A binder for this site on phage repressor protein C had to cover nonpolar side chains on a set of β-strands while accommodating the acidic residues among and around them. A helical minibinder of 73 residues was varied against that surface. Nothing here was measured: all structures and effects on binding were predicted.

Target sequence: MSLKTRIFEARKKAHLTQNKLASLVHVTKAAVSAWEHGTSPHRDKLEAIAKATNVSLEWLLLGDKNAGEYDSRQISDRPAIKLIPVYGQAVAGINGEFSFDGKKLFEVPCPPCLLNVENAYGVEVAGDTMSPRYEDGEIVYIDTVRRIKKDDYVVAKIMMREEDSFPTVFIKRFIRHNEQELVLAQLNPAKELVFPHQHVLSVHYIALAGEGL

Starting binder sequence: MSDEEFERMAEEILDNPERADELIDRYVALLRDNREDLTRFATIFAMIVFLDGTPEDRRIFRRFSRRVREAQR

Co-folded model of the target and the binder:
């Protein structure tokens, strides 16, 4: 594996564009492109590349074939980036709801506050029913283990009808949930939504929205 | 298509904000018949934006995400 290939691999593993790597090491995008096509960086740039991509300078310079003289385990010391799925649908119902078929739209990096939540996920907001709290196209991030209290914002999964193949997802404010019913509030237009308890599959806490990333 | 190609496509969109909607429409149309490629492209774009994105990058990504959502109907 050549130096140009190791630079490319290090950038890819760090999830950096050529433009972002260039910014971090104070060069042009064109310079990064040239490095990945065989132009050798100066040593100070090699050190900056190693730092920005969280690989050892020794690995960058010498590669895996020569790593036997150095402890290459430092290359793997950086935390793995945890990805979580984001769900949603292009068409939301009149109350901002969508059918949850388990197909992700894309994945995003897990926010730090959710790294210890095994089944954390995101939901993309569709429409304006929770404006101004959540705007269309924002991602809300779900903590599946935190207890729900009145006035928390939540994702609820509801089996609207027995014959449905998939539950319906609602992004709303939590009012109450007892043995008879779940009551949620919509912000826009302001109203309450009521669901029989027997139809409720889950109610999960929203820890943050995408504007906070 | 390869991850490198998707990365270049995302970079082109972010580097050309004046043409972002045009480029988004072109690339979503190119990929709309391959759900796996469209989802992979969207994932790579999301990672770039969420790791190092400016507020403008995040606004562009939201417009892109809406077009992906529409294309997956």
């Amino acid at each position: 594996m050549s130096l140009k290939t190791r630079i490319f691999e290090a950038r890819k593993k760090a999830h950096l564009t050529q433009n972002k790597l260039a910014s971090l090491v104070h060069v042009t995008k064109a310079a990064v492109s040239a490095w990945e096509h065989g132009t050798s960086p100066h040593r100070d740039k090699l050190e900056a590349i190693a730092k920005a991509t969280n690989v050892s300078l020794e690995w960058l310079l010498l590669g895996d074939k020569n790593a036997g003289e150095y402890d290459s385990r430092q290359i793997s010391d950086r935390p793995a980036i945890k990805l979580i799925p984001v769900y949603g649908q292009a068409v939301a119902g009149i109350n901002g709801e969508f059918s949850f078929d388990g197909k992700k739209l894309f994945e995003v990096p897990c926010p730090p506050c959710l790294l210890n939540v095994e089944n954390a996920y995101g939901v993309e907001v569709a429409g304006d029913t929770m404006s101004p709290r959540y705007e269309d196209g924002e991602i809300v991030y779900i903590d599946t283990v935190r207890r729900i209290k009145k006035d928390d914002y939540v994702v609820a999964k509801i089996m609207m009808r027995e014959e449905d193949s998939f539950p319906t997802v609602f992004i709303k404010r939590f009012i109450r949930h007892n043995e008879q019913e779940l009551v949620l509030a919509q912000l826009n237009p302001a109203k309450e939504l009521v669901f029989p308890h027997q139809h409720v599959l889950s109610v999960h806490y929203i820890a943050l929205a995408g504007e906070g990333l | 298509m390869s991850d490198e190609e998707f990365e270049r496509m995302a970079e082109e969109i972010l580097d050309n904000p004046e043409r972002a909607d045009e480029l988004i429409d072109r690339y979503v149309a190119l990929l709309r018949d391959n759900r796996e490629d469209l989802t992979r492209f969207a994932t790579i774009f999301a990672m770039i934006v969420f790791l190092d994105g400016t507020p403008e990058d995040r606004r562009i990504f939201r417009r892109f995400s809406r077009r992906v959502r529409e294309a997956q109907r």

In the starting model, binder helix 3 laid A42, M47, F50 and L51 against a nonpolar stretch of the target that included I81, L83, F106, V108 and P109. Helix 4 presented arginines to target E124, D136 and E211. A script made each candidate from the working design, the best found up to that point, and substitutions were carried forward only when the candidate improved on it.

The S65->R variant showed better predicted binding. In binder helix 4, S65 had formed a hydrogen bond with target E124. Arginine made a salt bridge there instead and rested against both E124 and target F106, a pairing of charge and nonpolar contact that plausibly explained the gain. Binder R69 lost its packing on E124, while binder D15 added packing on target K29. This candidate became the working design.

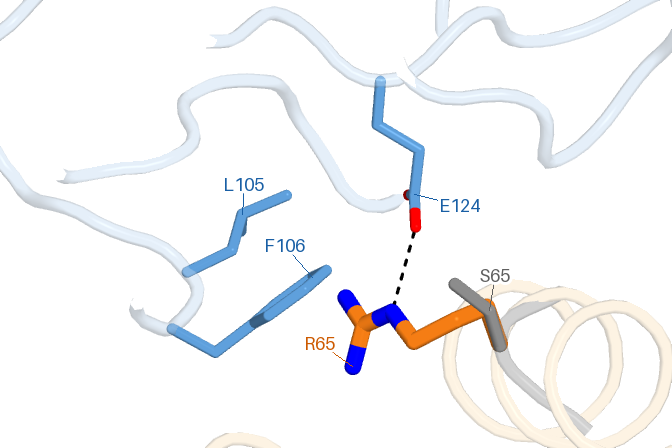
S65->R is shown with the old side chain in gray, the new one in orange and target L105, F106 and E124 in blue. Here and below, any dashes link polar atoms that lie close in one sampled model; the text counts only contacts that most of the models share.

Binding was examined for the T43->S, I48->L, F50->E variant, and the computed result was a large loss relative to the working design. No reliable pose emerged. Among these helix 3 residues, F50 had nestled against target V108, P109, I139, Y141 and E211, T43 had bonded to the backbone of target E107, and I48 had only grazed target T17. A carboxylate in the largely nonpolar site of F50 was a likely cause, although it was not tested alone.

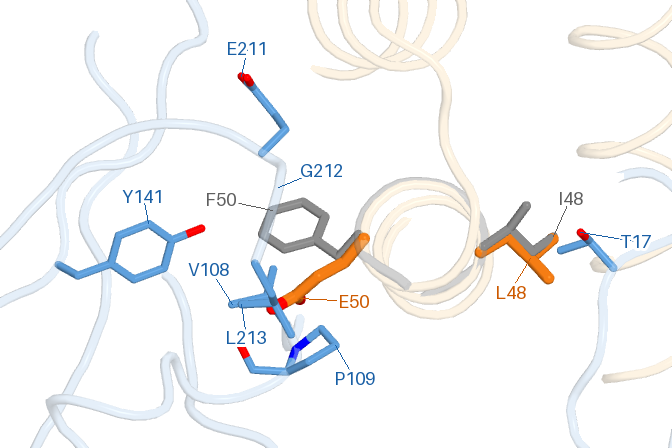
F50->E and I48->L are overlaid on the earlier pose, near target T17, V108, P109 and Y141.

When T39->I, I48->L, F50->A and D52->N were examined, predicted binding was greatly diminished, and the binder could not be placed with confidence. In helix 3, alanine removed the ring that had covered target V108 and P109, and isoleucine replaced a threonine hydrogen-bonded to the backbone of target L105. These changes seemed more consequential than those at binder I48 and loop residue D52, both at the fringe of the interface.

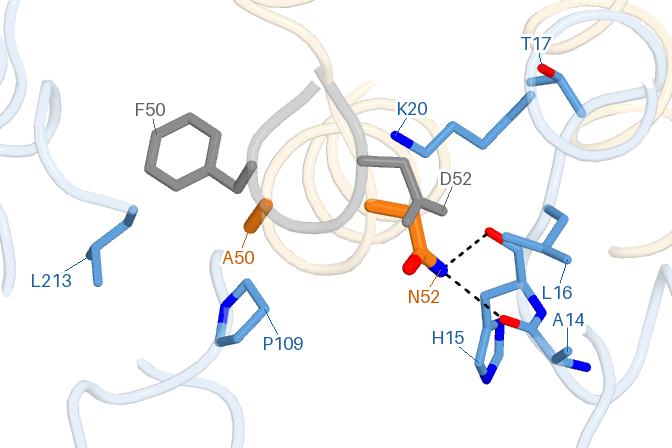
F50->A and D52->N appear with target H15, L16, K20, P109 and L213.

The F61->N variant showed sharply reduced binding in the prediction. F61, in binder helix 4, had lain against target F106, whereas asparagine merely brushed target E211. New packing of binder R62 on E211 did not compensate. This single substitution suggested that a small polar amide could not replace the contact between aromatic rings.

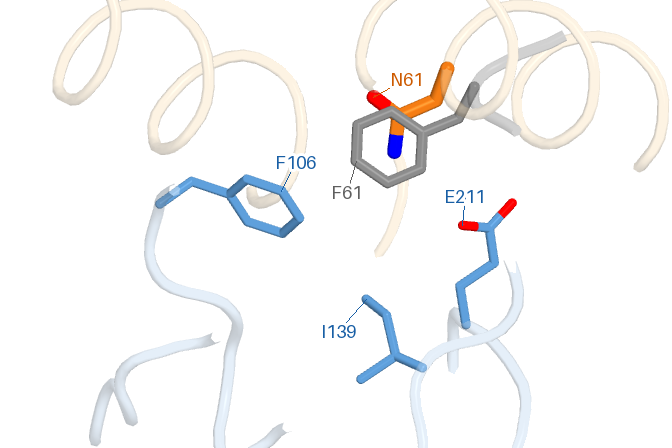
F61->N is shown beside target F106, I139 and E211.

The binder bearing A42->G and M47->I was predicted to engage the target far less tightly than the working design did. In helix 3, A42 had touched target F106 and M47 had touched target L83. The candidate adopted a different pose, with G42 making no lasting contact and I47 meeting target R43 and L57. Losing a methyl group and adding a β-branch may have disturbed the seating of the helix, but the effects could not be separated.

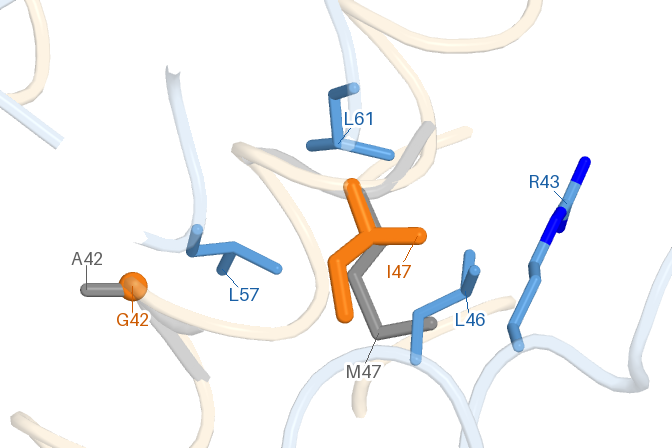
M47->I and A42->G are shown with the old binder superposed on the new pose, near target R43, L46, L57 and L61.

The R65->M variant showed much poorer predicted binding and gave no dependable pose. Methionine offered a long chain that could in principle lie on target F106, but it could not form the salt bridge from helix 4 to target E124. Nonpolar length alone therefore appeared insufficient to reproduce the benefit of arginine.

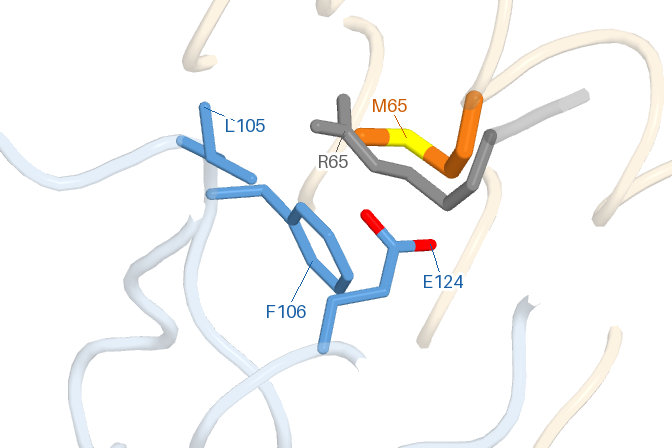
R65->M appears with target L105, F106 and E124.

For the T43->Y, D52->T, R73->V variant, the computed result was a large loss of binding, with no well-defined complex. Tyrosine may have been too bulky where T43 held helix 3 against the backbone of target E107. The binder's terminal R73 had contacted target V91, and its loop residue D52 had skimmed target H15, L16 and K20, so their replacement could also have contributed.

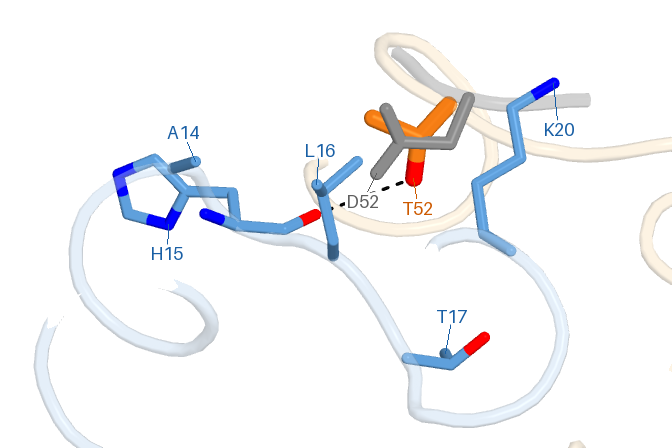
D52->T is shown near target H15, L16, T17 and K20.

Next R65->E was examined, and modelled binding was severely diminished by it. No pose could be trusted. The substitution reversed the charge of the helix 4 residue that had paired with target E124, probably turning attraction into repulsion on an already acidic surface.

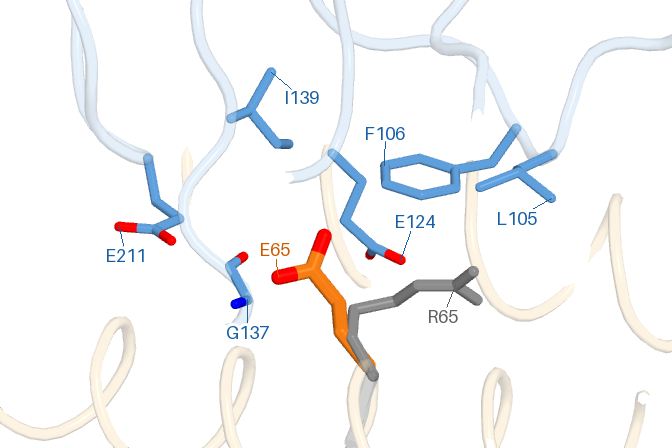
R65->E is overlaid on the earlier pose, among target F106, E124, G137 and E211.

The T39->I, A42->I, M47->R, F50->A variant showed greatly reduced predicted binding and found no convincing placement. Much of the contact face of helix 3 had changed at once: the hydroxyl near target L105 was removed, bulk was added against target F106, a charge was introduced beside target L83, and the ring over target V108 and P109 was deleted. Any of these could have been damaging.

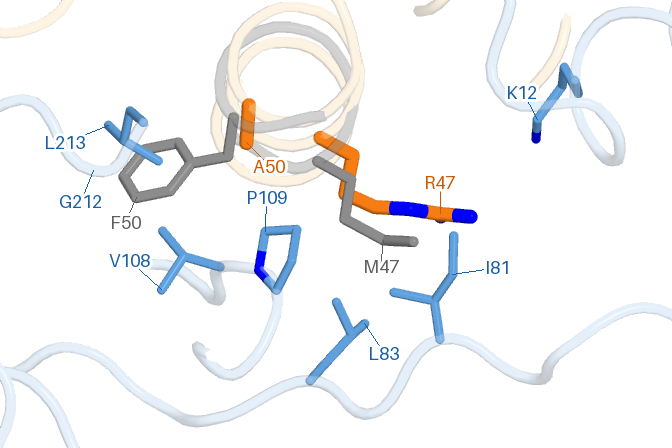
F50->A and M47->R appear with target I81, L83, V108 and P109.

The binder bearing T39->V, F41->Y, V49->A and R65->S was expected to engage the target much less tightly, and its pose was unresolved. Valine kept the shape of threonine but lacked a hydroxyl to offer the backbone of target L105, while serine could not keep the salt bridge to target E124. Binder F41 and V49, in helix 3, had made little or no target contact, although they might have mattered to the fold.

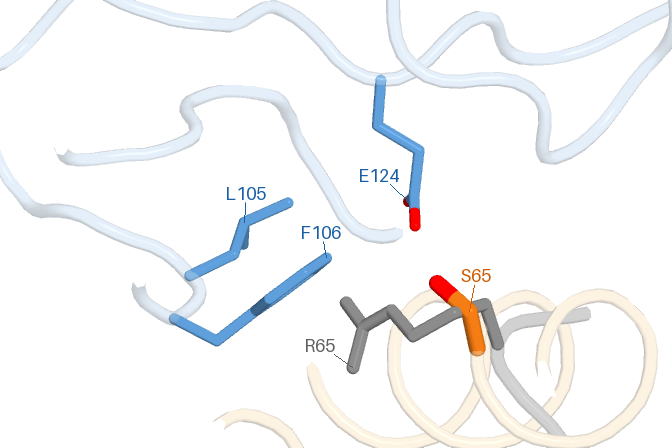
R65->S is overlaid on the earlier pose, beside target L105, F106 and E124.

The A42->L, F50->L variant showed far poorer computed binding, without a reliable pose. Both helix 3 positions remained nonpolar, which suggested that size and shape mattered too. Leucine may have crowded target F106 at binder position 42, or covered target V108, P109 and Y141 less well than the flat ring of F50.

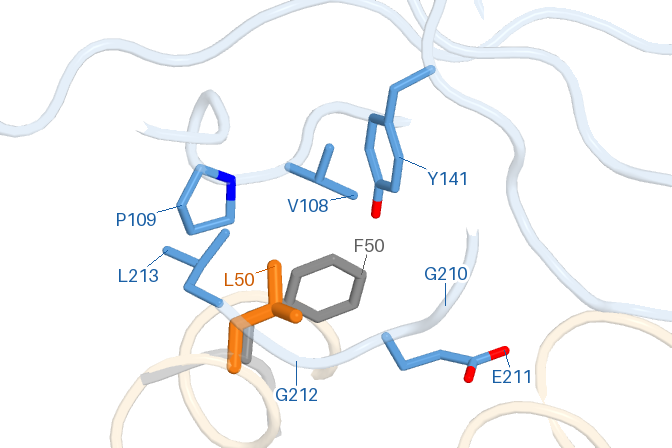
F50->L is overlaid on the earlier pose, with target V108, P109, Y141 and E211.

Binding was examined for the T39->S, A42->G, R65->S variant, and the predicted result was a gain over the working design. Binder S39 preserved the hydrogen bond to the backbone of target L105, G42 lightly touched target F106 and E107, and S65 lay against F106 while hydrogen-bonding to target E124. Elsewhere, binder R66 gained a backbone hydrogen bond with E124 and packing on target D136, and binder V68 reached L105. Binder R35 lost its bond to target K104, and binder R69 its contact with target A90.

Smaller side chains may together have let helices 3 and 4 settle more favorably around target F106. Since A42->G and R65->S had each appeared in a much poorer candidate, their value seemed to depend on the accompanying changes. All three substitutions were carried forward.

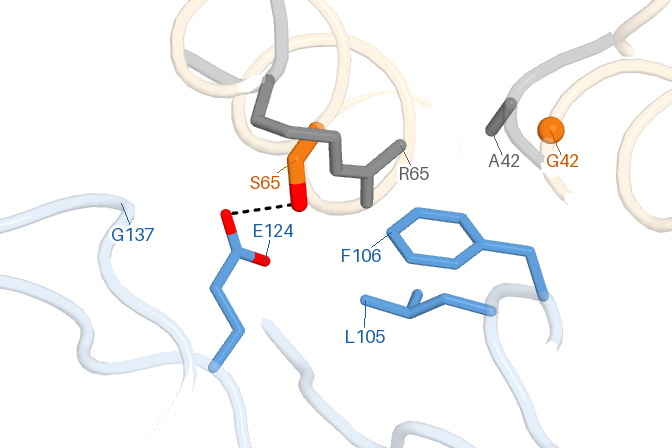
R65->S and A42->G are shown with target L105, F106, E124 and G137.

When T43->V, F50->Q and Q72->L were examined, predicted binding was strongly diminished, and no credible complex formed. In helix 3, valine removed the hydroxyl facing the backbone of target E107, and glutamine put a polar amide where the ring had met target V108, P109, E211 and G212. Either seemed a likelier cause than leucine in the binder's terminal loop, where Q72 had contacted the nonpolar target L105.

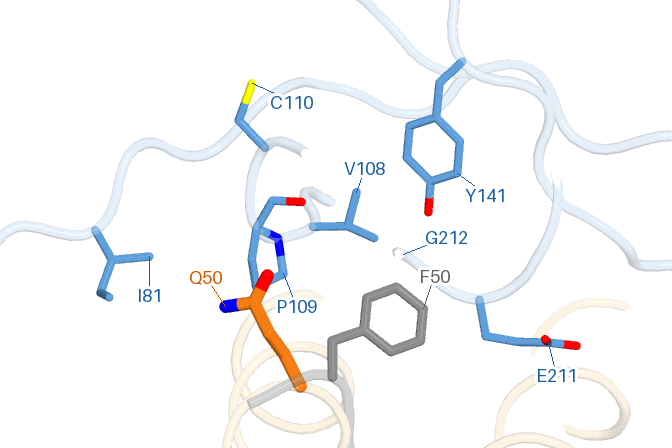
F50->Q is overlaid on the earlier pose, near target V108, P109, E211 and G212.

The T43->H, S65->Y, R66->W variant showed much reduced binding in the model and could not be positioned reliably. Each substitution placed a ring at a site of polar bonding: binder T43 had bonded to target E107, S65 to target E124, and R66, in helix 4, to both E124 and target D136. Crowding and loss of the salt bridge with D136 were both plausible explanations.

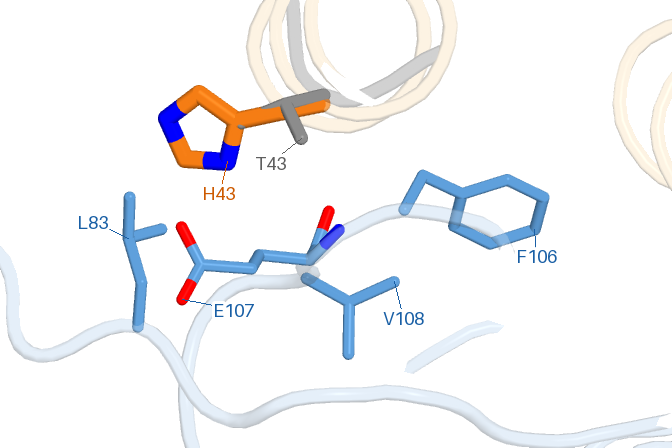
T43->H is overlaid on the earlier pose, beside target L83, F106, E107 and V108.

The binder bearing R35->Q and S39->W was predicted to engage the target far less tightly than the working design did. In helix 3, Q35 gave up the contact that arginine had made with target K103. W39 spread over target K104, F106 and E107 but lost the hydrogen bond to the backbone of target L105. The added surface apparently did not repay what the pair had removed.

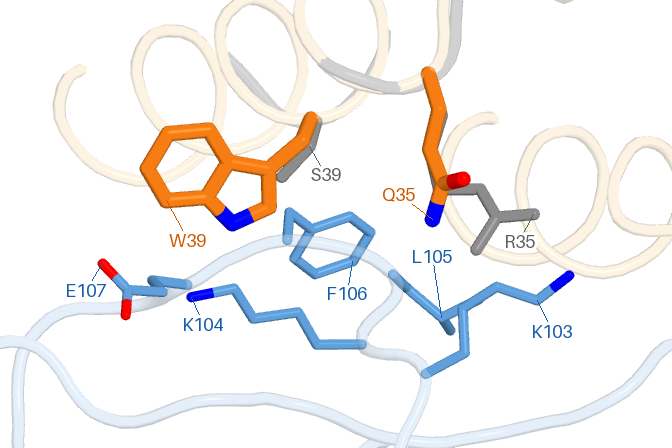
S39->W and R35->Q are shown with the old binder superposed on the new pose, along target K103 to E107.

The D33->G variant showed poorer predicted binding. This binder loop position made no persistent target contact before or after, so the contacts did not explain the loss. Greater flexibility just ahead of helix 3 was one possibility.

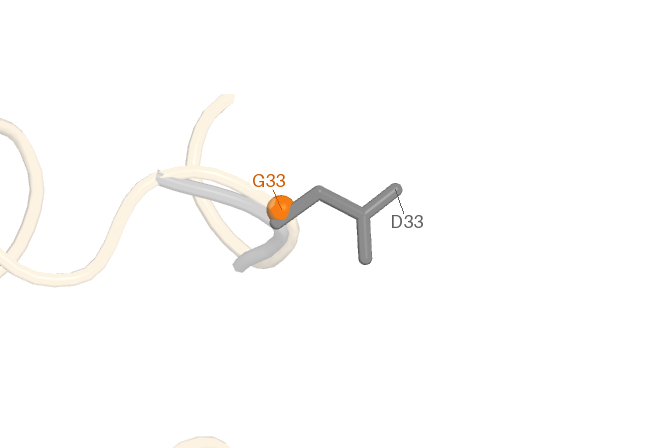
D33->G is shown with the old binder superposed on the new pose and no target residue near enough to draw.

For the D37->L, S65->A variant, the computed result was a gain in binding. A65 stayed against target F106 but gave up the hydrogen bond to target E124, and position 37 in binder helix 3 remained without steady target contact. Binder R62 gained packing on target E138 and lost its salt bridge to target E211, which also lost contact with binder F50. These changes did not readily account for the gain, though leucine and alanine both favor helices more than the residues they replaced. The candidate became the working design.

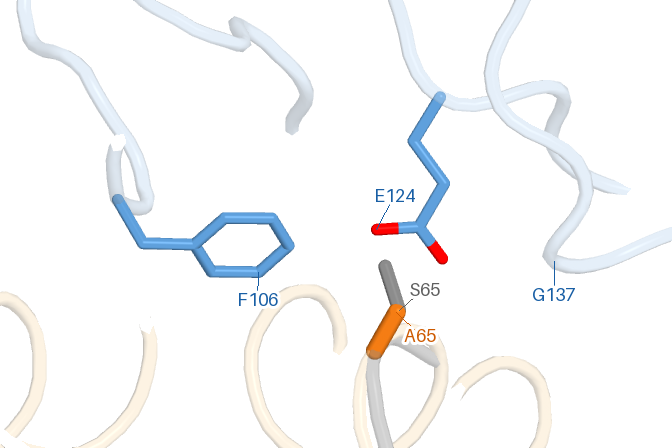
S65->A is shown with the old binder superposed on the new pose, near target F106, E124 and G137.

When E4->A, F6->L, M47->I and Q72->M were examined, predicted binding was enhanced. Binder I47 kept the contact with target L83 and M72 kept that with target L105, both nonpolar pairings, while A4 and L6 in helix 1 made no lasting target contact. The pose shifted: binder R35 regained its bond to the backbone of target K104, binder R66 met target G137, and binder R69 took over from V68 in packing on L105. No single substitution could be credited, but isoleucine at position 47, earlier part of a much poorer candidate, was accommodated in this background. All four were retained.

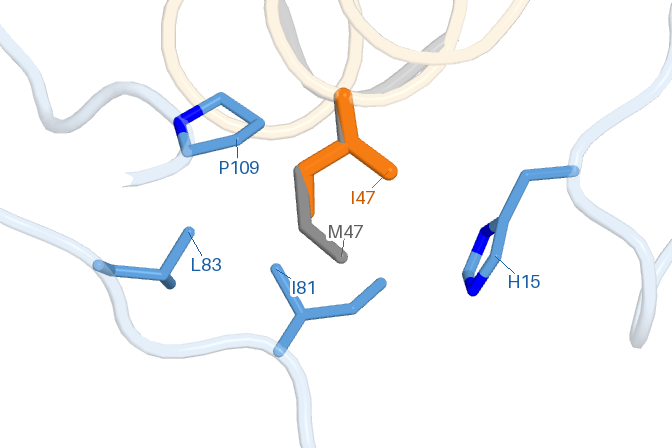
M47->I is shown with the old binder superposed on the new pose, among target H15, I81, L83 and P109.

This candidate was the best overall, with a confidently modelled interface and far better predicted binding than the starting binder. It differed from the start by E4->A, F6->L, D37->L, T39->S, A42->G, M47->I, S65->A and Q72->M.

Final binder sequence: MSDAELERMAEEILDNPERADELIDRYVALLRDNRELLSRFGTIFAIIVFLDGTPEDRRIFRRFARRVREAMR

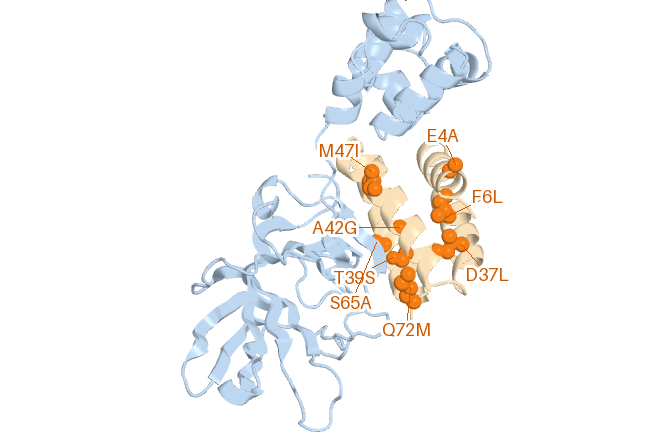
The whole final complex is shown with the target in pale blue, the binder in pale orange and the side chains that differ from the start as orange spheres.

Taken together, the predictions favored a helix 3 with small hydroxyl residues at positions 39 and 43, bonded to the backbone of target L105 and E107, and very little bulk at position 42. Further along, they favored nonpolar cover, with binder I47 on target L83, L51 on target I81 and P109, and F50 on target V108 and P109. Every candidate that replaced binder T43 or F50 fared much worse, although neither was changed alone.

On helix 4, the predictions favored the aromatic F61 against target F106, a preference supported by a single substitution. Arginines lined the acidic patch in the final model, with binder R58 and R62 at target E211, and binder R66 and R69 at target E124 and D136. Binder position 65 accepted either an arginine paired with E124 or, alongside other changes, a small serine or alanine. At the periphery, binder E7 and E11 formed salt bridges with target K12 and R11. The predictions disfavored methionine or glutamate at binder position 65, asparagine at 61 and glycine at 33, as well as combinations that put bulky side chains at 39, 42, 43 or 66, stripped the hydroxyls facing the target strand, or removed the ring at 50.